# Mutations at the interface of a nanobody and a ribonuclease P protein

The target was the protein component of ribonuclease P from Bacteroidota, part of the enzyme that trims the 5′ ends of precursor tRNAs. The site spanned helix, strand and loop, with hydrophobic side chains set among lysines and arginines.

Target sequence: MWIEKTIPIKMNKVSTLNRLKGKELIDALFRKGTVRRSKHLLLKVLEAKESETVLYVGVSVPKRNFKRAVDRNKIKRQLRIALKNAEENIPFSGACMLIYTGRKHPLTSELVEGVKELFGQSNSVD

Starting nanobody, 114 residues: QVQLVESGGGLVQAGGSLRLSCAASGSIDDFFGTGWYRQAPGKQRELVAAILSDDSKIYADSVKGRFTLSRDNAKNTVYLQMNSLKPEDTAVYYCNVFDFGPYWGQGTQVTVSS

Predicted complex (target, then binder):
């Protein structure tokens, strides 16, 4: 017997990507957000109500995996490119933080695939 | 399960300094970061400062310029240096690693006398 309720794939509902900032939003994201995982990526997501169209996005590369700032900054640029490439397929608004967890320099194409996979995941049924 | 231990609190006169430590009891991955919170009697717990995994730092407006975060990855410890302390800073201080669930330690009491 299959699941009686089908979860529709949400089309892009986000009209604006803004930098994640503000202490209250960051605290809420970290305390209440849900985690999604794909190859070498972690995403923490706090979904906003259906009427919201802005996604606040943070990107990060752990200093313990890449000690030099030039390396972290290169990977952060790659993450932002991957987010831009996936922008049309983002199924939620609110806030998120995207972390590169790998220990080797990634290909941007790998990050694009990983970000699209993360955005296609769902932790709840609406 | 990882436990967090806060230490370094105490009684200090206004204008004084304290250094708080947040040490993990075991090996941790803190891909998102670590936050310091405080709760004064009768008040809600509030975020005071956070250090993200890339070492970027966030401070509440009430503590900017007086409090400084640092991290020692070799010791798995995050420090909160509190300078120019005021009676309003009196609270129990807690740390939390964002990658885990809402696990609160016992906290460390900071009391600032006038």
């Amino acid at each position: 017997m299959w699941i009686e309720k089908t979860i529709p794939i949400k089309m892009n509902k986000v009209s604006t990507l803004n930098r994640l900032k503000g202490k209250e939003l960051i605290d809420a994201l970290f305390r209440k957000g849900t985690v999604r995982r794909s190859k070498h990526l972690l995403l923490k997501v706090l979904e906003a109500k259906e009427s919201e169209t802005v996604l606040y996005v943070g990107v990060s590369v752990p200093k313990r995996n890449f000690k030099r700032a030039v390396d972290r900054n290169k990977i952060k640029r790659q993450l932002r490119i991957a987010l831009k490439n996936a922008e049309e397929n983002i199924p939620f608004s609110g806030a998120c933080m995207l972390i590169y967890t790998g220990r080797k320099h990634p290909l941007t194409s790998e990050l694009v695939e990983g970000v699209k996979e993360l955005f296609g995941q769902s932790n709840s049924v609406d | 399960q990882v436990q967090l231990v806060e230490s370094g609190g105490g009684l200090v006169q206004a204008g004084g300094s304290l250094r708080l430590s947040c040490a993990a009891s075991g090996s941790i991955d803190d891909f998102f970061g670590t936050g310091w919170y405080r709760q004064a009697p009768g008040k809600q717990r509030e975020l005071v400062a956070a250090i993200l995994s890339d070492d970027s730092k966030i401070y509440a407006d009430s503590v900017k310029g007086r409090f400084t975060l640092s991290r020692d990855n070799a010791k798995n410890t995050v420090y909160l240096q509190m300078n120019s302390l005021k009676p309003e800073d009196t609270a129990v201080y807690y740390c939390n690693v964002f990658d885990f669930g809402p696990y609160w330690g016992q906290g460390t009491q900071v009391t600032v006398s006038s």

Residues were numbered sequentially along each chain, not by an antibody scheme. All structures and binding outcomes were computed, not measured. Each mutant was compared with its parent, the best design up to that point. Throughout, mutated residues belong to the binder and their contact partners to the target.

## Pro102 to Asp

Pro102, in CDR3, only grazed target Arg31. Changing it to Asp improved predicted affinity over the starting design, and the mutant became the parent. Asp102 formed a salt bridge with Arg31, which probably outweighed the loss of binder Phe32's packing on target Met97 and binder Phe98's backbone hydrogen bond to target Lys44.

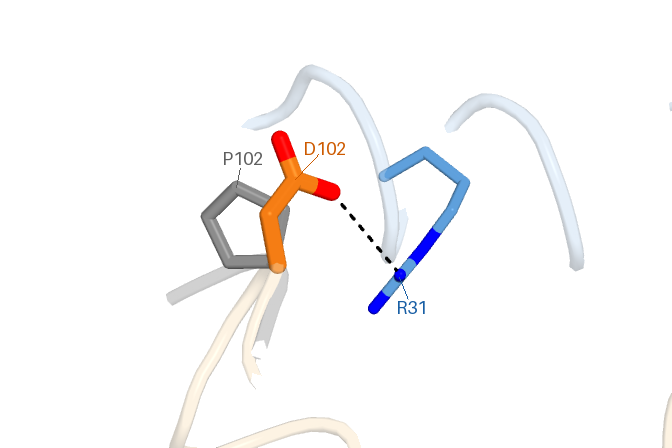
Pro102 to Asp near Arg31, with the old side chain gray, the new one orange and target residues blue. Throughout, dashed lines are the polar contacts of just the one model drawn; the text follows the consensus of the predictions, so the two can differ.

## Asp30 to Glu, Asn96 to Gly and Asp102 to Gly

Asp30, in CDR1, formed a salt bridge with target Arg64, while Asn96 and Asp102, in CDR3, held Arg31 by a hydrogen bond and a salt bridge. For predicted binding, these mutations were strongly detrimental. No reliable pose emerged. The glycines removed side chains that engaged Arg31, a plausible cause, although Glu30 may have contributed.

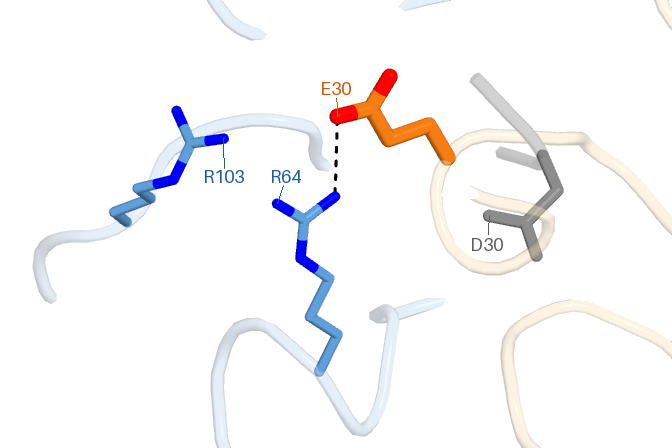
Asp30 to Glu beside target Arg64 and Arg103.

## Phe32 to Tyr, Gly33 to Phe and Phe98 to Trp

In CDR1, Phe32 packed against target Phe30, Val35, Leu42, Lys44 and Ile99, whereas Gly33 made no steady contact. Phe98, in CDR3, lay against Phe30. Predicted affinity rose sharply, and this mutant became the parent.

Phe33 now covered target Ile26 and Phe30. Trp98 spread over Phe30, Val35, Leu42 and Lys44, while Tyr32 lay on Leu42, Ile99 and Thr101. Binder Tyr37 gained a hydrogen bond to Arg31 and binder Leu52 reached Met97, though binder Phe31 left Leu42 and Thr101. The larger aromatics probably buried the hydrophobic patch more fully, but their separate contributions were unresolved.

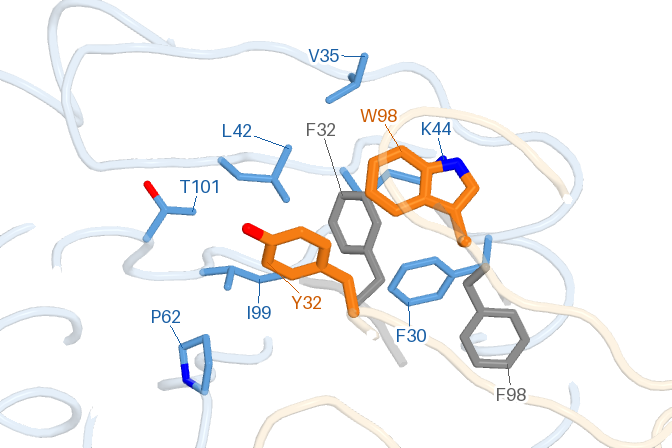
Phe32 to Tyr and Phe98 to Trp among target Phe30, Val35, Leu42, Lys44 and Ile99.

## Phe33 to Leu, Ser53 to Ala, Ser56 to Asp and Asp102 to Asn

Phe33 covered target Ile26 and Phe30, and Asp102 paired with Arg31. In CDR2, Ser53 hydrogen-bonded to target Ser60, packed on Pro62 and bonded backbone to backbone with Lys63; Ser56 had no steady partner. Compared with the parent, the mutant showed a large loss of predicted affinity. It had no dependable pose, perhaps because it gave up both an aromatic ring and the charge facing Arg31.

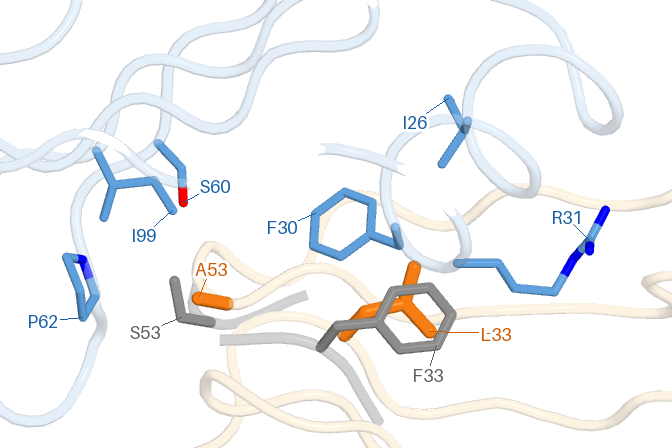
Ser53 to Ala and Phe33 to Leu, with target Ile26, Phe30, Ser60 and Pro62.

## Asp54 to Glu

Asp54, in CDR2, packed against target Lys76 and formed a salt bridge with it. Lengthening it to Glu diminished predicted affinity. Glu54 still touched Lys76 but lost the bridge, and binder Tyr32, Leu52 and Asp55 lost packing on Leu42, Met97 and Lys63, respectively. In this parent, the longer side chain apparently found no polar partner in compensation.

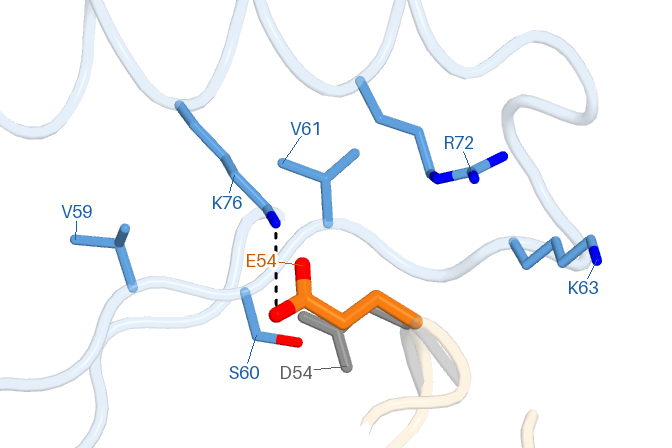
Asp54 to Glu near target Ser60, Lys63 and Lys76.

## Phe33 to Leu, Ser53 to Asp and Asp54 to Gly

Phe33 rested on target Ile26 and Phe30, Ser53 met Ser60, Pro62 and Lys63, and Asp54 paired with Lys76. Their replacement was highly detrimental to modelled binding.

The pose shifted. Asp53 kept the Ser60 hydrogen bond and took over the Lys76 bridge, but lost Pro62 and the backbone bond to Lys63. Gly54 made no steady contact, and Leu33 reached only Phe30. Binder Asp29 replaced Asp55 as the partner of Lys63. The new charge pairs seemingly could not repay the lost packing and backbone bonding.

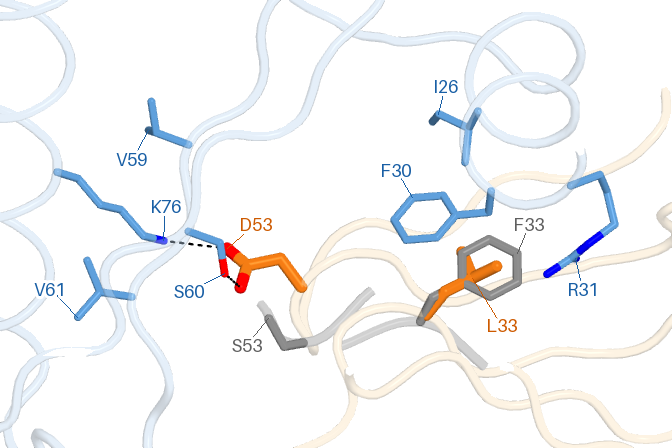
Ser53 to Asp and Phe33 to Leu near target Ile26, Phe30, Ser60 and Lys76, with the old binder laid onto the new pose.

## Leu52 to Tyr, Ile58 to Asn and Phe100 to Glu

In CDR2, Leu52 touched target Met97, and Ile58 touched Lys23 and Ile26. Phe100, in CDR3, covered Val35, Arg37 and Leu42. Predicted affinity fell steeply, and the mutant could not be placed with confidence. Putting more polar groups against largely nonpolar surfaces was a likely cause.

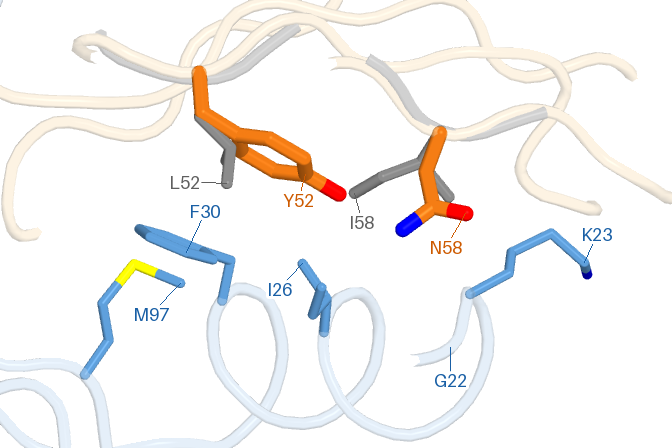
Leu52 to Tyr and Ile58 to Asn, laid onto the parent's pose near target Lys23, Ile26 and Met97.

## Asp54 to His, Ile58 to Gln and Trp98 to Ile

Asp54 paired with target Lys76, Ile58 packed on Lys23 and Ile26, and Trp98 lay across Phe30, Val35, Leu42 and Lys44. Relative to the parent, the mutant lost much of its predicted affinity. No convincing pose remained, possibly because a negative charge and broad hydrophobic coverage disappeared together.

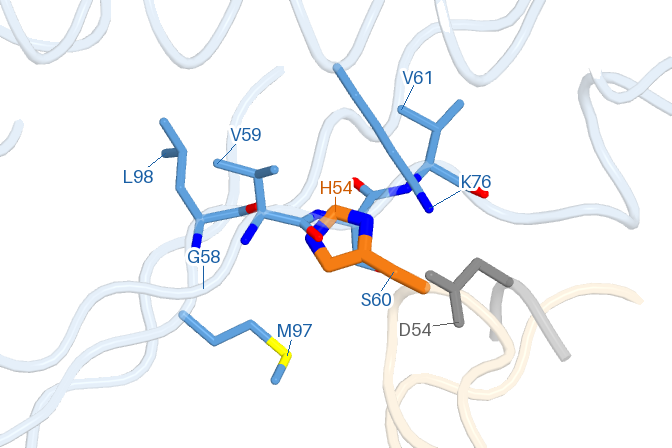
Asp54 to His, laid onto the parent's pose near target Ser60 and Lys76.

## Asp30 to Val, Ser53 to Ala, Asp54 to Glu and Asp99 to Arg

Asp30 by now only brushed target Pro62 and Arg64. Ser53 engaged Ser60, Pro62 and Lys63, Asp54 paired with Lys76, and Asp99, in CDR3, had no steady contact. Predicted affinity improved, and all four mutations were carried forward.

Val30 packed on Pro62 and Arg64, and binder Asp29 gained a salt bridge to Arg103. Ala53 kept the Pro62 contact and the Lys63 backbone bond, while Glu54 took over the Ser60 hydrogen bond and packed on Lys76. Removing the Ser53 hydroxyl may have freed Ser60 for Glu54, which would explain why Glu had fared worse alone. Arg99 found no steady partner, and no single mutation could be credited.

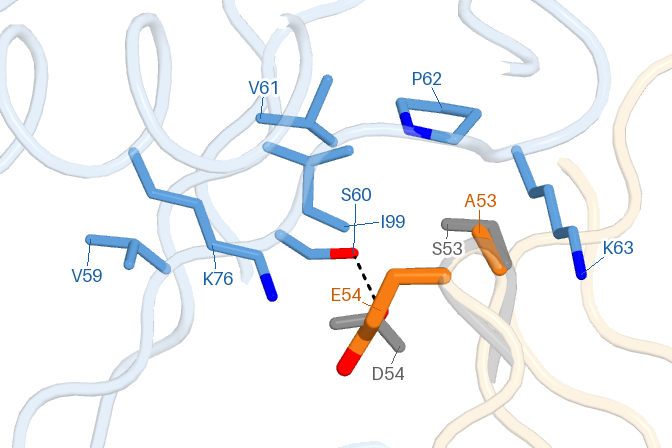
Asp54 to Glu and Ser53 to Ala beside target Ser60, Pro62, Lys63 and Lys76.

## Tyr32 to Trp, Phe33 to Thr, Glu54 to His and Asp102 to Glu

Tyr32 packed on target Leu42, Ile99 and Thr101, and Phe33 on Ile26 and Phe30. Glu54 met Ser60 and Lys76, and Asp102 paired with Arg31. For predicted binding, the combination was severely detrimental. The pose became uncertain; among several possible causes, Thr was probably too small to replace the Phe33 ring.

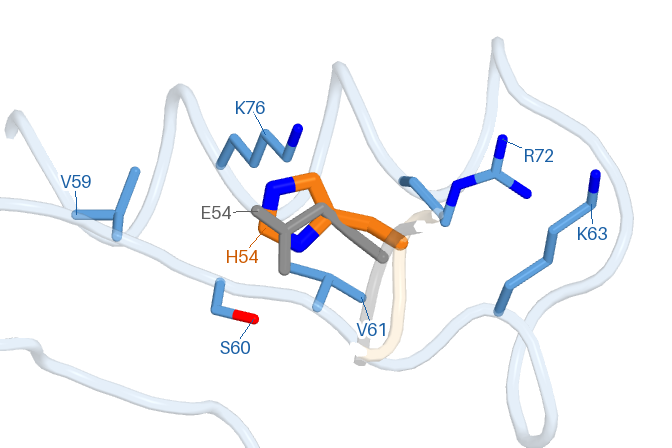
Glu54 to His, laid onto the parent's pose near target Ser60 and Lys76.

## Phe33 to His, Tyr59 to Thr and Asp102 to Gly

Phe33 covered target Ile26 and Phe30, Tyr59 in CDR2 skimmed Lys23, and Asp102 paired with Arg31. Predicted affinity dropped far below the parent's, with no trustworthy pose. His kept a ring but was more polar, and Gly could not form the salt bridge; either might have mattered.

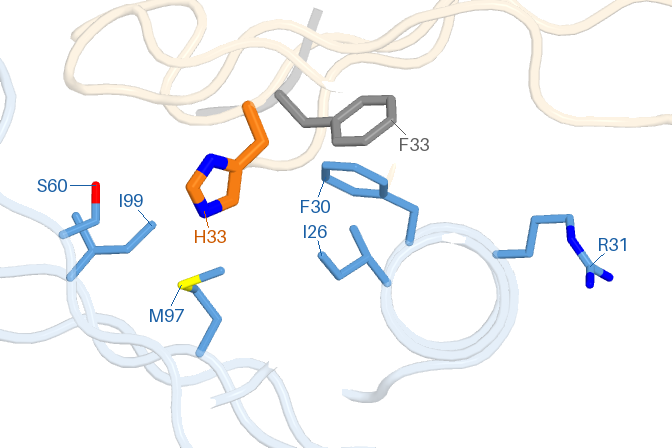
Phe33 to His near target Ile26, Phe30 and Met97.

## Val30 to Asp, Tyr32 to Phe, Phe33 to Leu and Trp98 to Phe

Val30 lay against target Pro62 and Arg64, while Tyr32, Phe33 and Trp98 covered the patch around Phe30 and Leu42. Against the parent, the mutant showed a heavy loss of computed affinity and had no reliable pose. Although the aromatic replacements were conservative, each was smaller, and together they may have left the patch poorly filled.

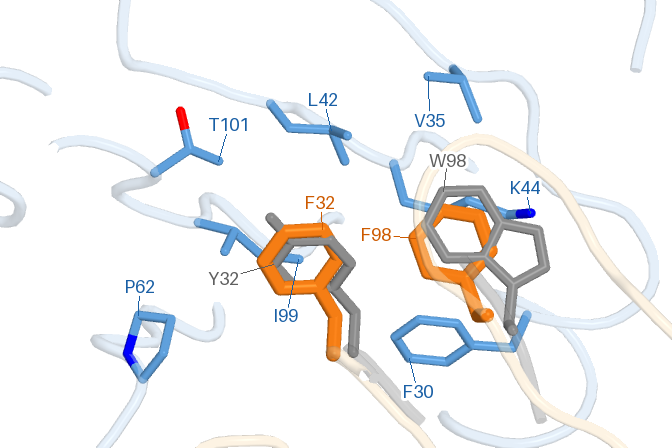
Trp98 to Phe and Tyr32 to Phe among target Phe30, Val35, Leu42 and Ile99.

## Glu54 to Asp

Glu54 hydrogen-bonded to target Ser60 and packed against it and Lys76. With Asp restored, predicted affinity was essentially retained, and the parent kept Glu. Asp54 gave up Ser60 but recovered the Lys76 salt bridge. Beside Ala53, the two arrangements appeared about equally useful.

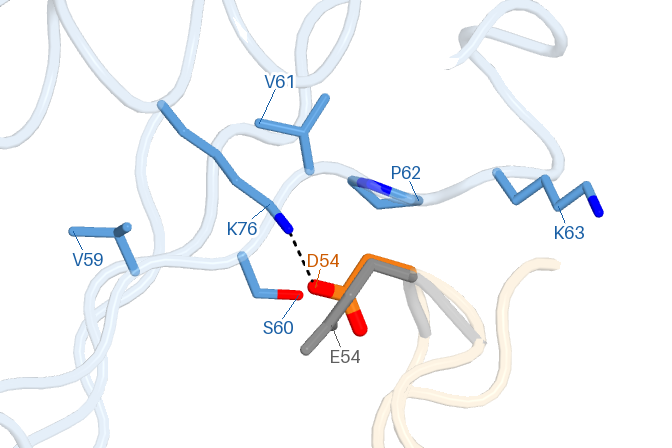
Glu54 to Asp near target Ser60 and Lys76.

## Asp29 to Glu, Phe33 to Thr and Phe100 to Tyr

Asp29, in CDR1, paired with target Arg103, Phe33 covered Ile26 and Phe30, and Phe100 packed on Arg37 and Leu42. These mutations were very detrimental to predicted binding, leaving no credible pose. Thr33 was the most drastic chemical change and thus a suspect, though it was not tested alone.

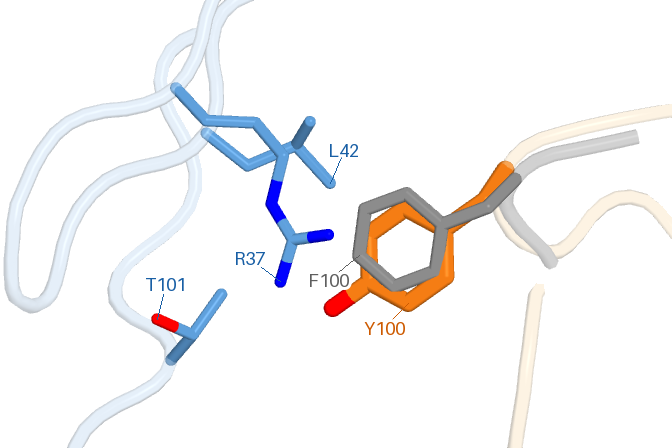
Phe100 to Tyr, laid onto the parent's pose near target Arg37, Leu42 and Thr101.

## Tyr32 to Leu, Phe33 to Met, Ile58 to Leu and Phe100 to Gly

Tyr32, Phe33 and Phe100 covered a target surface including Phe30, Leu42 and Ile99, and Ile58 touched Lys23 and Ile26. Predicted affinity went down markedly, and no pose was well supported. Leu and Met remained hydrophobic, hinting that shape also mattered, although removing the Phe100 side chain could itself have been responsible.

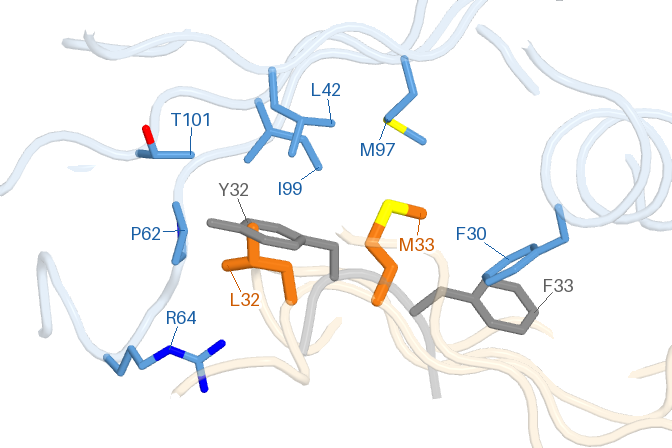
Tyr32 to Leu and Phe33 to Met among target Phe30, Leu42, Met97 and Ile99.

## Asp29 to Trp, Tyr32 to Arg, Asp55 to Thr and Phe100 to Thr

Asp29 and, in CDR2, Asp55 formed salt bridges with target Arg103 and Lys63, respectively. Tyr32 and Phe100 both touched Leu42. Compared with the parent, the mutant suffered a large loss of predicted affinity, and its placement was uncertain. Removing acids and aromatics while adding a positive charge probably suited this basic, partly hydrophobic site poorly.

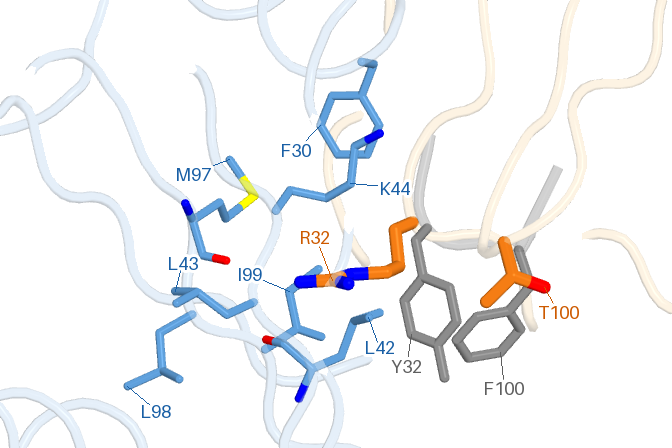
Tyr32 to Arg and Phe100 to Thr, laid onto the parent's pose near target Phe30, Leu42 and Ile99.

## Ile28 to Asp, Val30 to Gln and Trp98 to Glu

Ile28, in CDR1, scarcely met target Arg64, Val30 packed on Pro62 and Arg64, and Trp98 covered Phe30, Val35, Leu42 and Lys44. Predicted affinity diminished greatly, with no dependable pose. Despite the nearby Lys44, a carboxylate was probably a poor substitute for the indole, though the other mutations may have shared the blame.

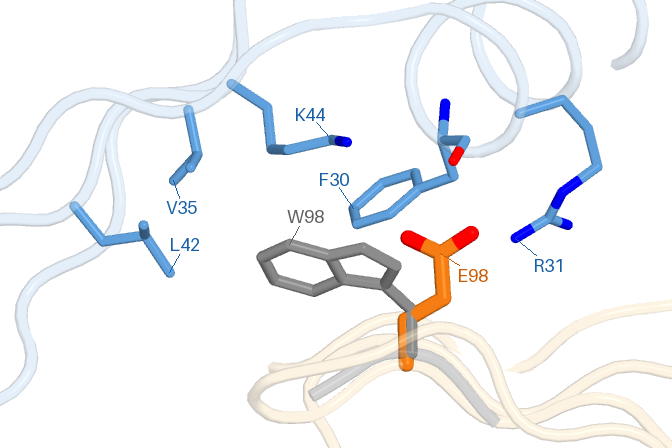
Trp98 to Glu, laid onto the parent's pose near target Phe30, Val35, Leu42 and Lys44.

## Trp98 to Tyr

Trp98 spanned target Phe30, Val35, Leu42 and Lys44. For modelled binding, Tyr was detrimental. It kept Phe30 and Lys44 and hydrogen-bonded to target Asp126, but no longer reached Val35 or Leu42, and binder Asp29 lost its bridge to Arg103. The added hydrogen bond apparently did not make up for these losses.

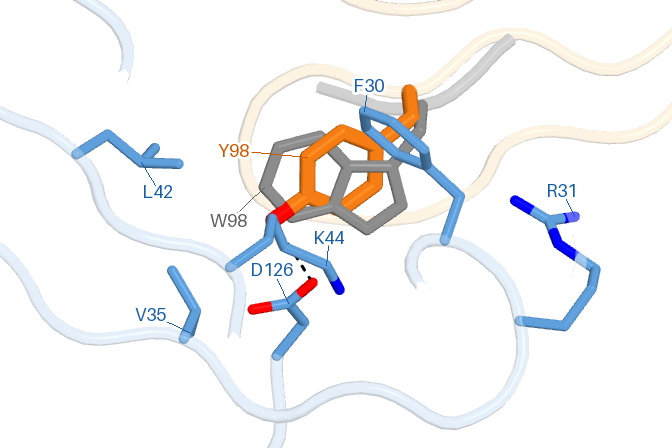
Trp98 to Tyr among target Phe30, Val35, Leu42, Lys44 and Asp126.

## The final design and what the target favored

The best design carried Val30, Tyr32, Phe33, Ala53, Glu54, Trp98, Arg99 and Asp102. Its interface was modelled with confidence, and its predicted binding was far better than the starting nanobody's.

Final sequence: QVQLVESGGGLVQAGGSLRLSCAASGSIDVFYFTGWYRQAPGKQRELVAAILAEDSKIYADSVKGRFTLSRDNAKNTVYLQMNSLKPEDTAVYYCNVWRFGDYWGQGTQVTVSS

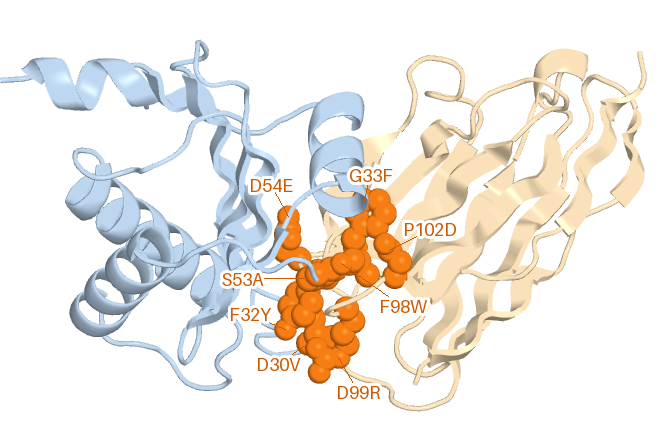
The final complex, with the target pale blue, the binder pale orange and side chains differing from the start as orange spheres.

The predictions favored large aromatics over the target's hydrophobic patch: Tyr32 on Leu42 and Ile99, Phe33 on Ile26 and Phe30, Trp98 across Phe30, Val35 and Leu42, and Phe100 on Arg37 and Leu42. Only the preference for Trp98 over Tyr was isolated. Every mutant that replaced Phe33 fared far worse, but each carried other mutations. Binder Val30, Leu52 and Ile58 extended the nonpolar packing.

Around this core, the predictions favored acids facing the target's basic residues, most directly Asp102 at Arg31, alongside Asp29 at Arg103 and Asp55 at Lys63. Position 54 accepted either Asp or Glu beside Ala53, but preferred Asp beside Ser53. They argued against shrinking the aromatics, placing polar or charged groups on the hydrophobic patch, stripping away the surrounding acids, or disturbing the backbone bond between binder position 53 and target Lys63.